# An antibody Fv against an Mrr domain protein, round by round

The starting design was an antibody Fv directed at a restriction endonuclease type IV Mrr domain-containing protein from Bacillaceae.

Starting design: VH: QVQLVQSGAEVKKPGASVKVSCKASGYNITRHVLNWMRQAPGQGLEWMGWIFDLLDKTTYADKFQGRVTFTLDTSISTAYMELSRLRSDDTAVYYCARTSRLGGRSKFAISIWGQGTLVTVSS VL: DVVMTQSPLSLPVTLGQPASISCRSSQSLLLVSGDNALHWYLQKPGQSPQLLIYLASNRASGVPDRFSGSGSGTDFTLKISRVEAEDVGVYYCMQTVYTPYTFGQGTKLEIK

Target: MNGYEFEHYLELLFNNNGIPALRTPSSGDFGADLVLEGYERVVVQAKRYKNKVGIKAVQEINSAKSYYKAHEAWVITNNFFTPQAVKLAEVTGVKLIDRNELANLILKFKKTDEVSNSG

In silico complex, binder last:
Amino acid sequence: MNGYEFEHYLELLFNNNGIPALRTPSSGDFGADLVLEGYERVVVQAKRYKNKVGIKAVQEINSAKSYYKAHEAWVITNNFFTPQAVKLAEVTGVKLIDRNELANLILKFKKTDEVSNSG
Amino acid sequence: QVQLVQSGAEVKKPGASVKVSCKASGYNITRHVLNWMRQAPGQGLEWMGWIFDLLDKTTYADKFQGRVTFTLDTSISTAYMELSRLRSDDTAVYYCARTSRLGGRSKFAISIWGQGTLVTVSS
Amino acid sequence: DVVMTQSPLSLPVTLGQPASISCRSSQSLLLVSGDNALHWYLQKPGQSPQLLIYLASNRASGVPDRFSGSGSGTDFTLKISRVEAEDVGVYYCMQTVYTPYTFGQGTKLEIK
Repeated sequence: MNGYEFEHYLELLFNNNGIPALRTPSSGDFGADLVLEGYERVVVQAKRYKNKVGIKAVQEINSAKSYYKAHEAWVITNNFFTPQAVKLAEVTGVKLIDRNELANLILKFKKTDEVSNSG
Repeated sequence: QVQLVQSGAEVKKPGASVKVSCKASGYNITRHVLNWMRQAPGQGLEWMGWIFDLLDKTTYADKFQGRVTFTLDTSISTAYMELSRLRSDDTAVYYCARTSRLGGRSKFAISIWGQGTLVTVSS
Repeated sequence: DVVMTQSPLSLPVTLGQPASISCRSSQSLLLVSGDNALHWYLQKPGQSPQLLIYLASNRASGVPDRFSGSGSGTDFTLKISRVEAEDVGVYYCMQTVYTPYTFGQGTKLEIK
């Protein structure tokens, strides 16, 4: 799964689970890969990396937060974050979703809806 | 039918707390944003915040921060709003309301409202 | 906070005549998607608010086609082509772009 496929997967994952998501255009995106909208605006950067995600991703999405006037900024990866990225995210308020948290999120999204099937 | 049914009216003294329940039926309360609003007598609507269990996220309007708590009991499909340190100006009808997908993947709005719960705070 | 301003605040209308309500926001309500996150609600006497129009111009399910919404950015209008007795109540616009979500002051529609 490449970076475009990862972004598309996340877009479908959110939309299919009641979280409106829109992929940003590749040109003029100002550092965000997705925008979540409907209840609040969240800008998201998706990183499909062999290596841990560093501070650059946190800096980029924090800047995108200002451009889009978003309430929150997230970095989602199939990997982990460097200690420096974690520290910067804490100071800037950027939410980090690593491999383990992403896996938990996916499982939660796939949970069977017991109440919605009662008639 | 998707429904939100709220607990009955309450009368409280200043300084007390109130906990309003909102029972959901016909959908999974963990997968939709649930908003709380209030309306003081003869006045307009005021948004208090929302809870979204799917993302483990709760948002409170600043004026209620520190006094309001939203919780869910998913085993009985019930949401709660608790407001503490009540004042006479907290007298209002309190509403829960669900954000719903109404068209396309990205077309959402607050669409389903509970019947409202009158909370009267009398000195 | 985004300030939502409705006009008029009181709207007496003759049965069968058109009605128009304006809503102005202090900030643009345009989403990245191109939709405007502006919604119209009717609160009939003694009832909870009910959604009429979502995202500026989309009628909610079950809402008669005599109701229409228009506008973009900061200026929005709700129109009723022919007012019926059941349309009596208070109309609110609401924005959901920025928390806290905010409502207009309400427009009380009455049959004169």

Every structure and binding outcome here was predicted by a model, and none was measured. Binder residues carry H: for the heavy chain or L: for the light, target residues have no prefix, and numbering is sequential along each chain.

The Fv sat across target loops and the helices beside them. H:V33, H:W50, H:F52 and L:Y101 gathered around Y39. In CDR-H2, H:L54 and H:L55 covered a hydrophobic patch including I19, W74 and F109, while H:K57 formed salt bridges with E40 and E72. CDR-H3 ran past N15, G18 and P20, and CDR-L1 met V35, E37 and Y68. Each round made replacements in the best design so far, called the parent, and was judged against it.

## Round 1: H:S106R

With H:S106R, the design was predicted to bind more tightly. The serine in CDR-H3 had only grazed P20. Arginine lay against P20 and L22, hydrogen-bonded to the backbone of A21 and formed a salt bridge with E11. Its length probably let it use surface that serine could not reach. This variant became the parent.

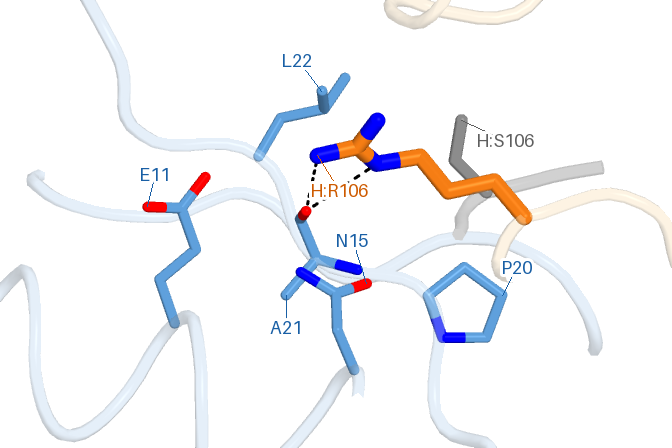
H:S106R is shown with the old side chain in gray, the new one in orange, and target residues including E11, P20, A21 and L22 in blue. Here and below, any dashes link polar atoms that lie close in one sampled model; the discussion ignores those that don't recur across predictions.

## Round 2: L:V32Y

L:V32Y ranked about level with the parent and was not kept. In CDR-L1, valine had rested against L22, V35 and E37, whereas tyrosine met L22, T24, V35 and Y68. Both hydrogen-bonded to E37 through their own backbone, a kind of contact that can survive a change of side chain.

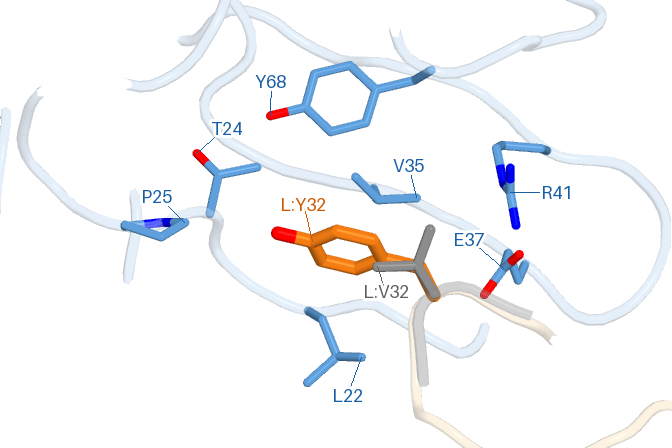
L:V32Y is shown among target residues L22, T24, V35, E37 and Y68.

## Round 3: H:T99V

H:T99V was expected neither to help nor to hurt, so the parent stayed. This CDR-H3 threonine had leaned on Y39, while the similarly sized valine made no consistent target contact. That particular contact with Y39 seemed to contribute little.

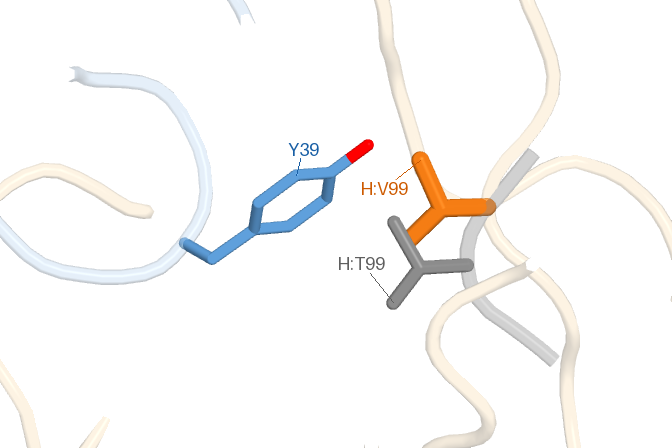
H:T99V is shown beside target Y39.

## Round 4: H:L54Y

The H:L54Y variant was predicted to bind much more weakly and was dropped. The CDR-H2 leucine had nestled against K108, F109 and T112. Tyrosine retained the backbone hydrogen bond to K108, contacted I19, L105, K108 and F109, and added a hydrogen bond to the L105 backbone. These contacts did not explain the loss, although a large, rigid ring may have fitted poorly against the helix.

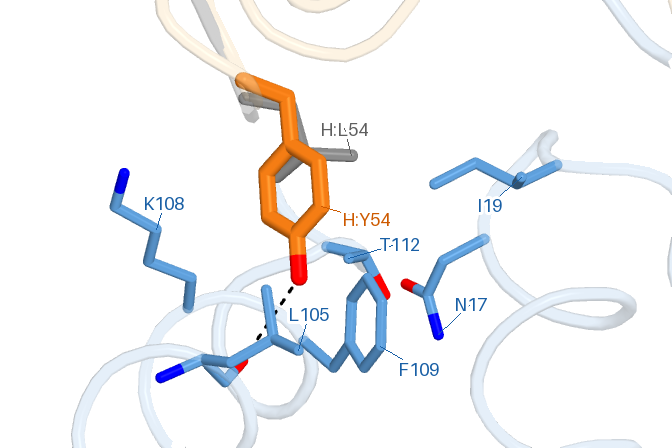
H:L54Y appears with target I19, L105, K108, F109 and T112.

## Round 5: H:R101P

H:R101P left the ranking essentially unchanged and was not adopted. In this parent, the CDR-H3 arginine only brushed N15, and proline found no lasting contact. There was apparently little interaction to lose.

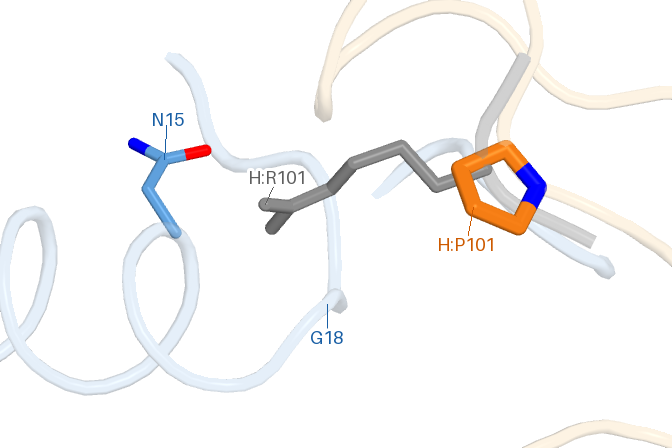
H:R101P is shown near target N15 and G18.

## Round 6: H:W50M

Predicted binding was about the same after H:W50M, and the parent was retained. Methionine lay against Y39 and E40 as the CDR-H2 tryptophan had, and H:L55 gained contact with Y39. A flexible hydrophobic side chain seemed able to stand in for the aromatic one.

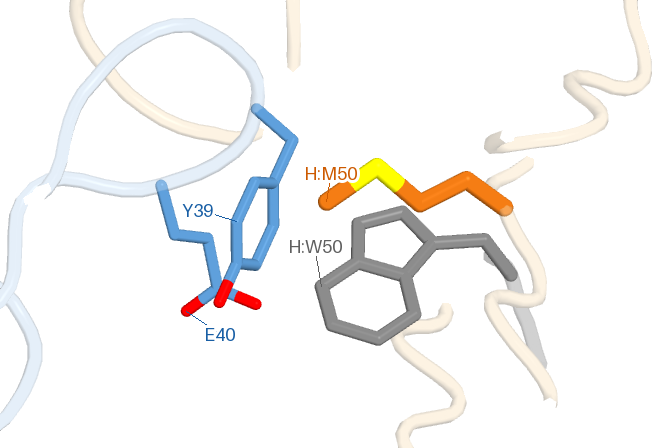
H:W50M appears alongside target Y39 and E40.

## Round 7: H:V33P/H:F108R/L:Y101H

Together, H:V33P/H:F108R/L:Y101H ranked lower and were set aside. Proline in CDR-H1 preserved valine's contact with Y39. In CDR-H3, arginine exchanged phenylalanine's contacts at G18 and P20 for a salt bridge to E37, hydrogen bonds to the G38 and Y39 backbone, and packing against Y39. Histidine in CDR-L3 lost both the hydrogen bond and the packing that tyrosine had made with Y39.

The Fv also shifted, and H:R106 lost its contacts with E11 and P20. The new polar contacts may not have repaid these losses, but no single replacement could be blamed.

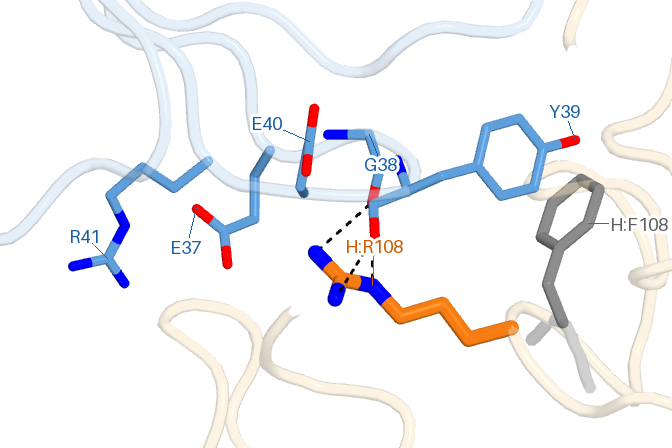
H:F108R is shown near target E37, G38 and Y39, with the old binder laid onto the new pose.

## Round 8: H:R106G

H:R106G was expected to hurt, so arginine remained. Glycine made only glancing contact with P20, giving up the salt bridge to E11, the hydrogen bond to A21 and the packing across P20 and L22. As with serine, the likely shortcoming was reach.

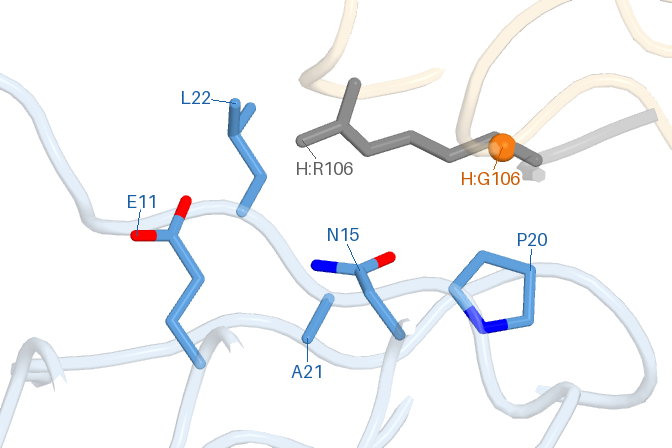
H:R106G is shown with target E11, P20, A21 and L22.

## Round 9: H:T30S

H:T30S made no appreciable difference to the ranking and was left behind. Serine in CDR-H1 settled against T112, which threonine had scarcely reached, and H:R31 picked up contact with E114. Closer contact in this region brought no predicted benefit.

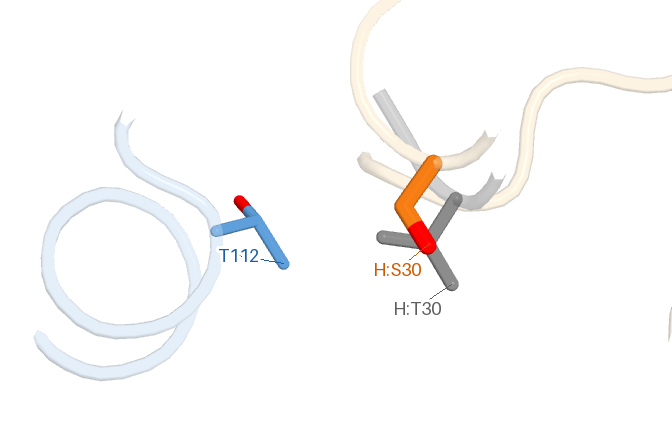
H:T30S appears next to target T112.

## Round 10: H:F52P

H:F52P ranked far below the parent and was discarded. The CDR-H2 phenylalanine had rested on I19. With proline, the Fv could not be placed reliably, so its contacts could not be read. Proline both removes the aromatic surface and restricts the backbone, and either change might have disrupted this loop.

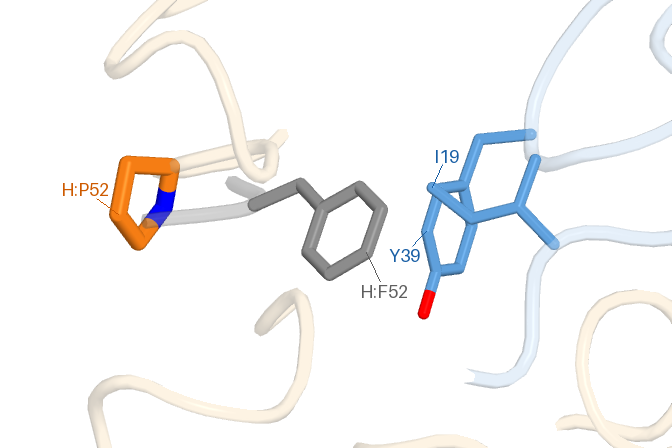
H:F52P is shown with target I19 and Y39.

## Round 11: H:F108I

H:F108I was expected to help, and it gave the next parent. Phenylalanine had covered G18 and P20; isoleucine sat against P20 and G38, while H:R31 gained a hydrogen bond to T112. A compact, branched hydrophobic side chain may have fitted better between the two target loops.

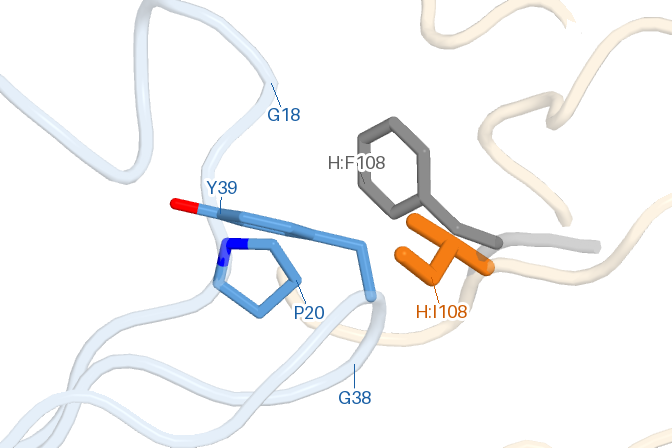
H:F108I appears among target G18, P20, G38 and Y39.

## Round 12: H:R105P

With H:R105P, the Fv was predicted to bind about as tightly as before, and the parent stood. Proline in CDR-H3 contacted N15 as arginine had. The neighbouring H:R106 lost its salt bridge to E11 at no evident cost, suggesting that its value lay more in its other contacts than in that charge pair.

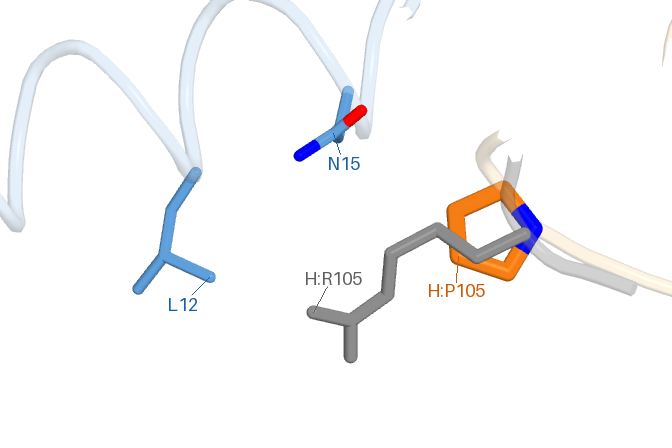
H:R105P is shown beside target L12 and N15.

## Round 13: H:T30A/H:D53P/L:V97R

The combination H:T30A/H:D53P/L:V97R ranked higher, and all three replacements were carried forward. Alanine skimmed T112 as threonine had, and proline in CDR-H2 preserved aspartate's backbone hydrogen bond to K108. In CDR-L3, valine had hardly reached R41 and H71. Arginine hydrogen-bonded to the backbone of Y68 and K69 and lay against R41, despite their shared positive charge.

Elsewhere, H:D56 gained a salt bridge to K108, L:T99 a hydrogen bond to E40, and L:V32 contact with V35. H:W50 lost contact with Y39, and L:S33 its hydrogen bond to E37. The new polar contacts plausibly outweighed those losses, but the credit belonged to the set.

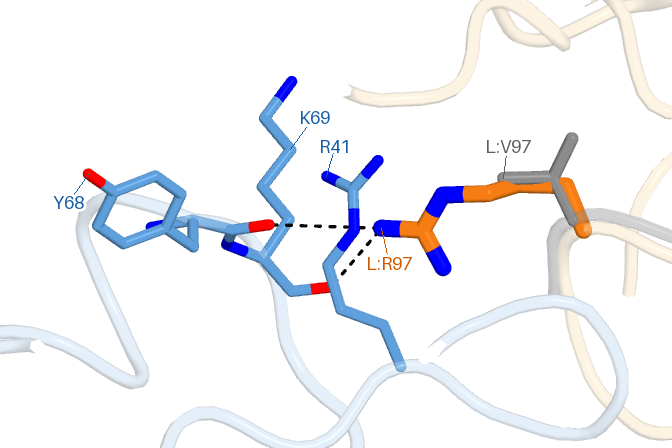
L:V97R is shown with target R41, Y68 and K69.

## Round 14: H:R101P

Made in the new parent, H:R101P was predicted to bind far more weakly and was rejected. Here arginine had hydrogen-bonded to the N15 backbone, and proline offered no stable contact in return. The Fv shifted, H:R31 lost its contacts with F109 and D113, and H:T99 left Y39.

The same replacement had been neutral in round 5, when arginine was barely engaged. Its cost appeared to depend on how the surrounding design sat on the target.

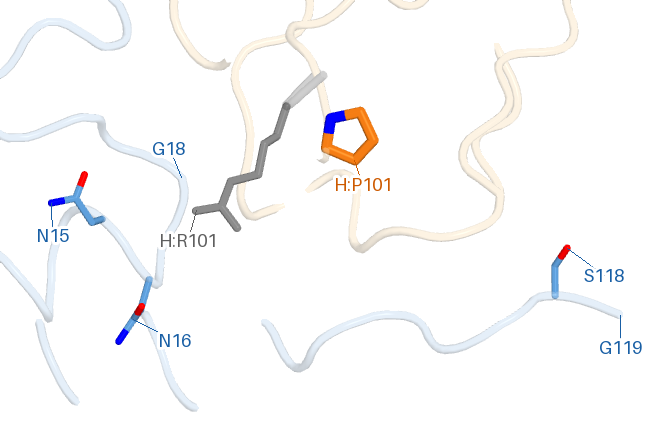
H:R101P appears near target N15, N16 and G18.

## Round 15: H:V33S/H:R106W/L:Y101M

H:V33S/H:R106W/L:Y101M was expected to hurt badly, leaving the parent in place. Serine nearly lost valine's contact with Y39, and methionine touched Y39 without tyrosine's hydrogen bond to its backbone. Tryptophan left arginine's site at P20 and L22 to contact G18 and hydrogen-bond to the N15 backbone. H:I108 also lost contact with Y39. A looser hold on both target loops was a plausible cause, though the individual effects could not be separated.

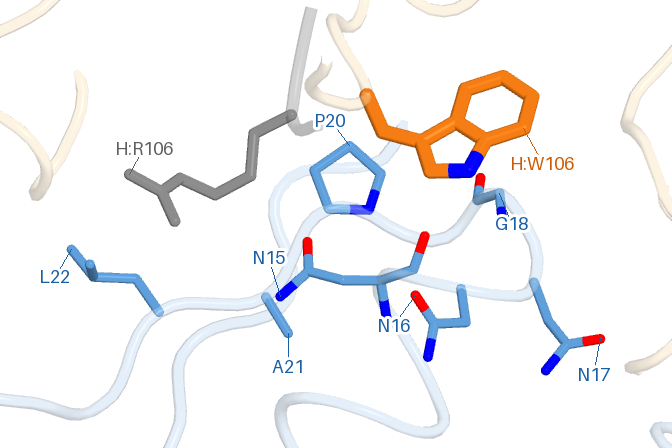
H:R106W is shown with target N15, G18, P20 and L22.

## Round 16: H:H32Y/H:R106T/L:T99P

The design carrying H:H32Y/H:R106T/L:T99P ranked much lower and went no further. Neither histidine nor tyrosine at the CDR-H1 position engaged the target consistently. Threonine kept arginine's contact with P20 but not L22, while proline in CDR-L3 touched E40 without the earlier hydrogen bond. H:L55 also came away from W74, and H:R31 lost its hydrogen bond to F109. The result agreed with a need for reach at H:106, without isolating it.

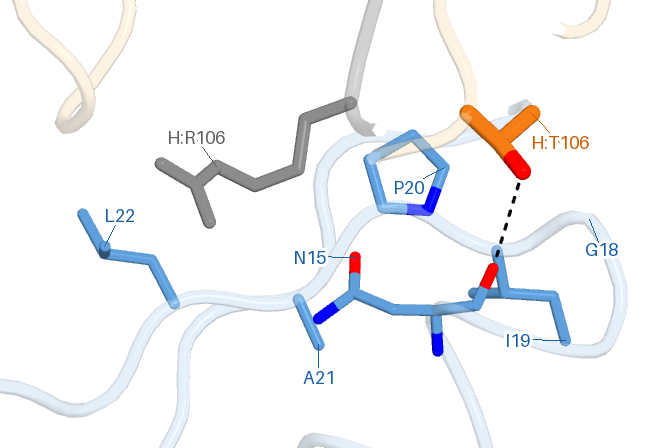
H:R106T appears with target P20, A21 and L22.

## Round 17: H:V33Y

After H:V33Y, predicted binding was far weaker, so valine stayed. Both side chains contacted Y39, but with tyrosine present, H:F52 lost contact with Y39 and H:R106 with P20 and L22. The bulkier ring may have crowded an already occupied site and displaced other binder residues.

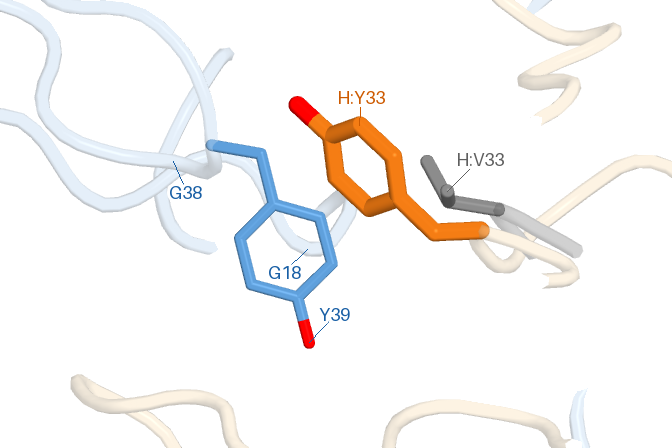
H:V33Y is shown near target G18, G38 and Y39.

## The final design and what the target wants

The best design came from round 13 and ranked far above the start. It carried H:T30A/H:D53P/H:S106R/H:F108I/L:V97R.

Final design: VH: QVQLVQSGAEVKKPGASVKVSCKASGYNIARHVLNWMRQAPGQGLEWMGWIFPLLDKTTYADKFQGRVTFTLDTSISTAYMELSRLRSDDTAVYYCARTSRLGGRRKIAISIWGQGTLVTVSS VL: DVVMTQSPLSLPVTLGQPASISCRSSQSLLLVSGDNALHWYLQKPGQSPQLLIYLASNRASGVPDRFSGSGSGTDFTLKISRVEAEDVGVYYCMQTRYTPYTFGQGTKLEIK

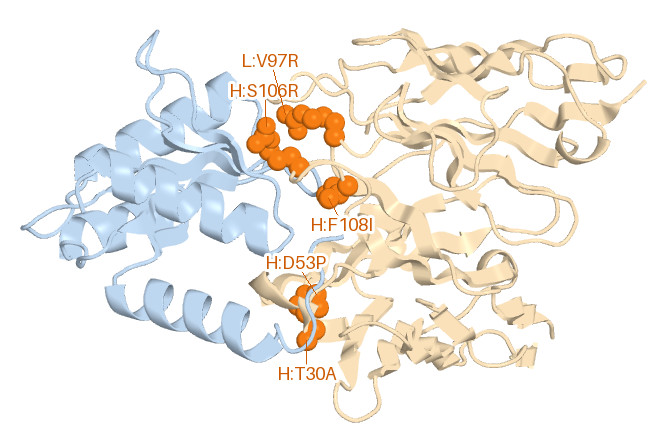
The whole final complex is shown with the target in pale blue, the binder in pale orange, and side chains that differ from the start as orange spheres.

The predictions favored a binder that enclosed Y39 and covered I19, P20 and L22 with well-sized side chains. That meant compact valine at H:33, aromatic phenylalanine at H:52, branched isoleucine at H:108 and long arginine at H:106, with leucine at H:54 against F109. Tyrosine at L:101 supplied both packing and a hydrogen bond at Y39, although it was changed only alongside other positions.

Around this core, the favored design used arginines at H:31, H:101 and L:97 to hydrogen-bond to the target backbone, and paired H:D56 with K108 and H:K57 with E40 and E72. Of these, only H:101 was tested alone. Positions H:30, H:50, H:99, H:105 and L:32 tolerated the single replacements tried.

The predictions argued against bulky tyrosine at H:33 or H:54, short side chains at H:106, proline at H:52, and proline at H:101 where arginine held the N15 backbone. They favored replacements that fitted their site and preserved the wider interface, since new local contacts alone did not reliably raise a design's rank.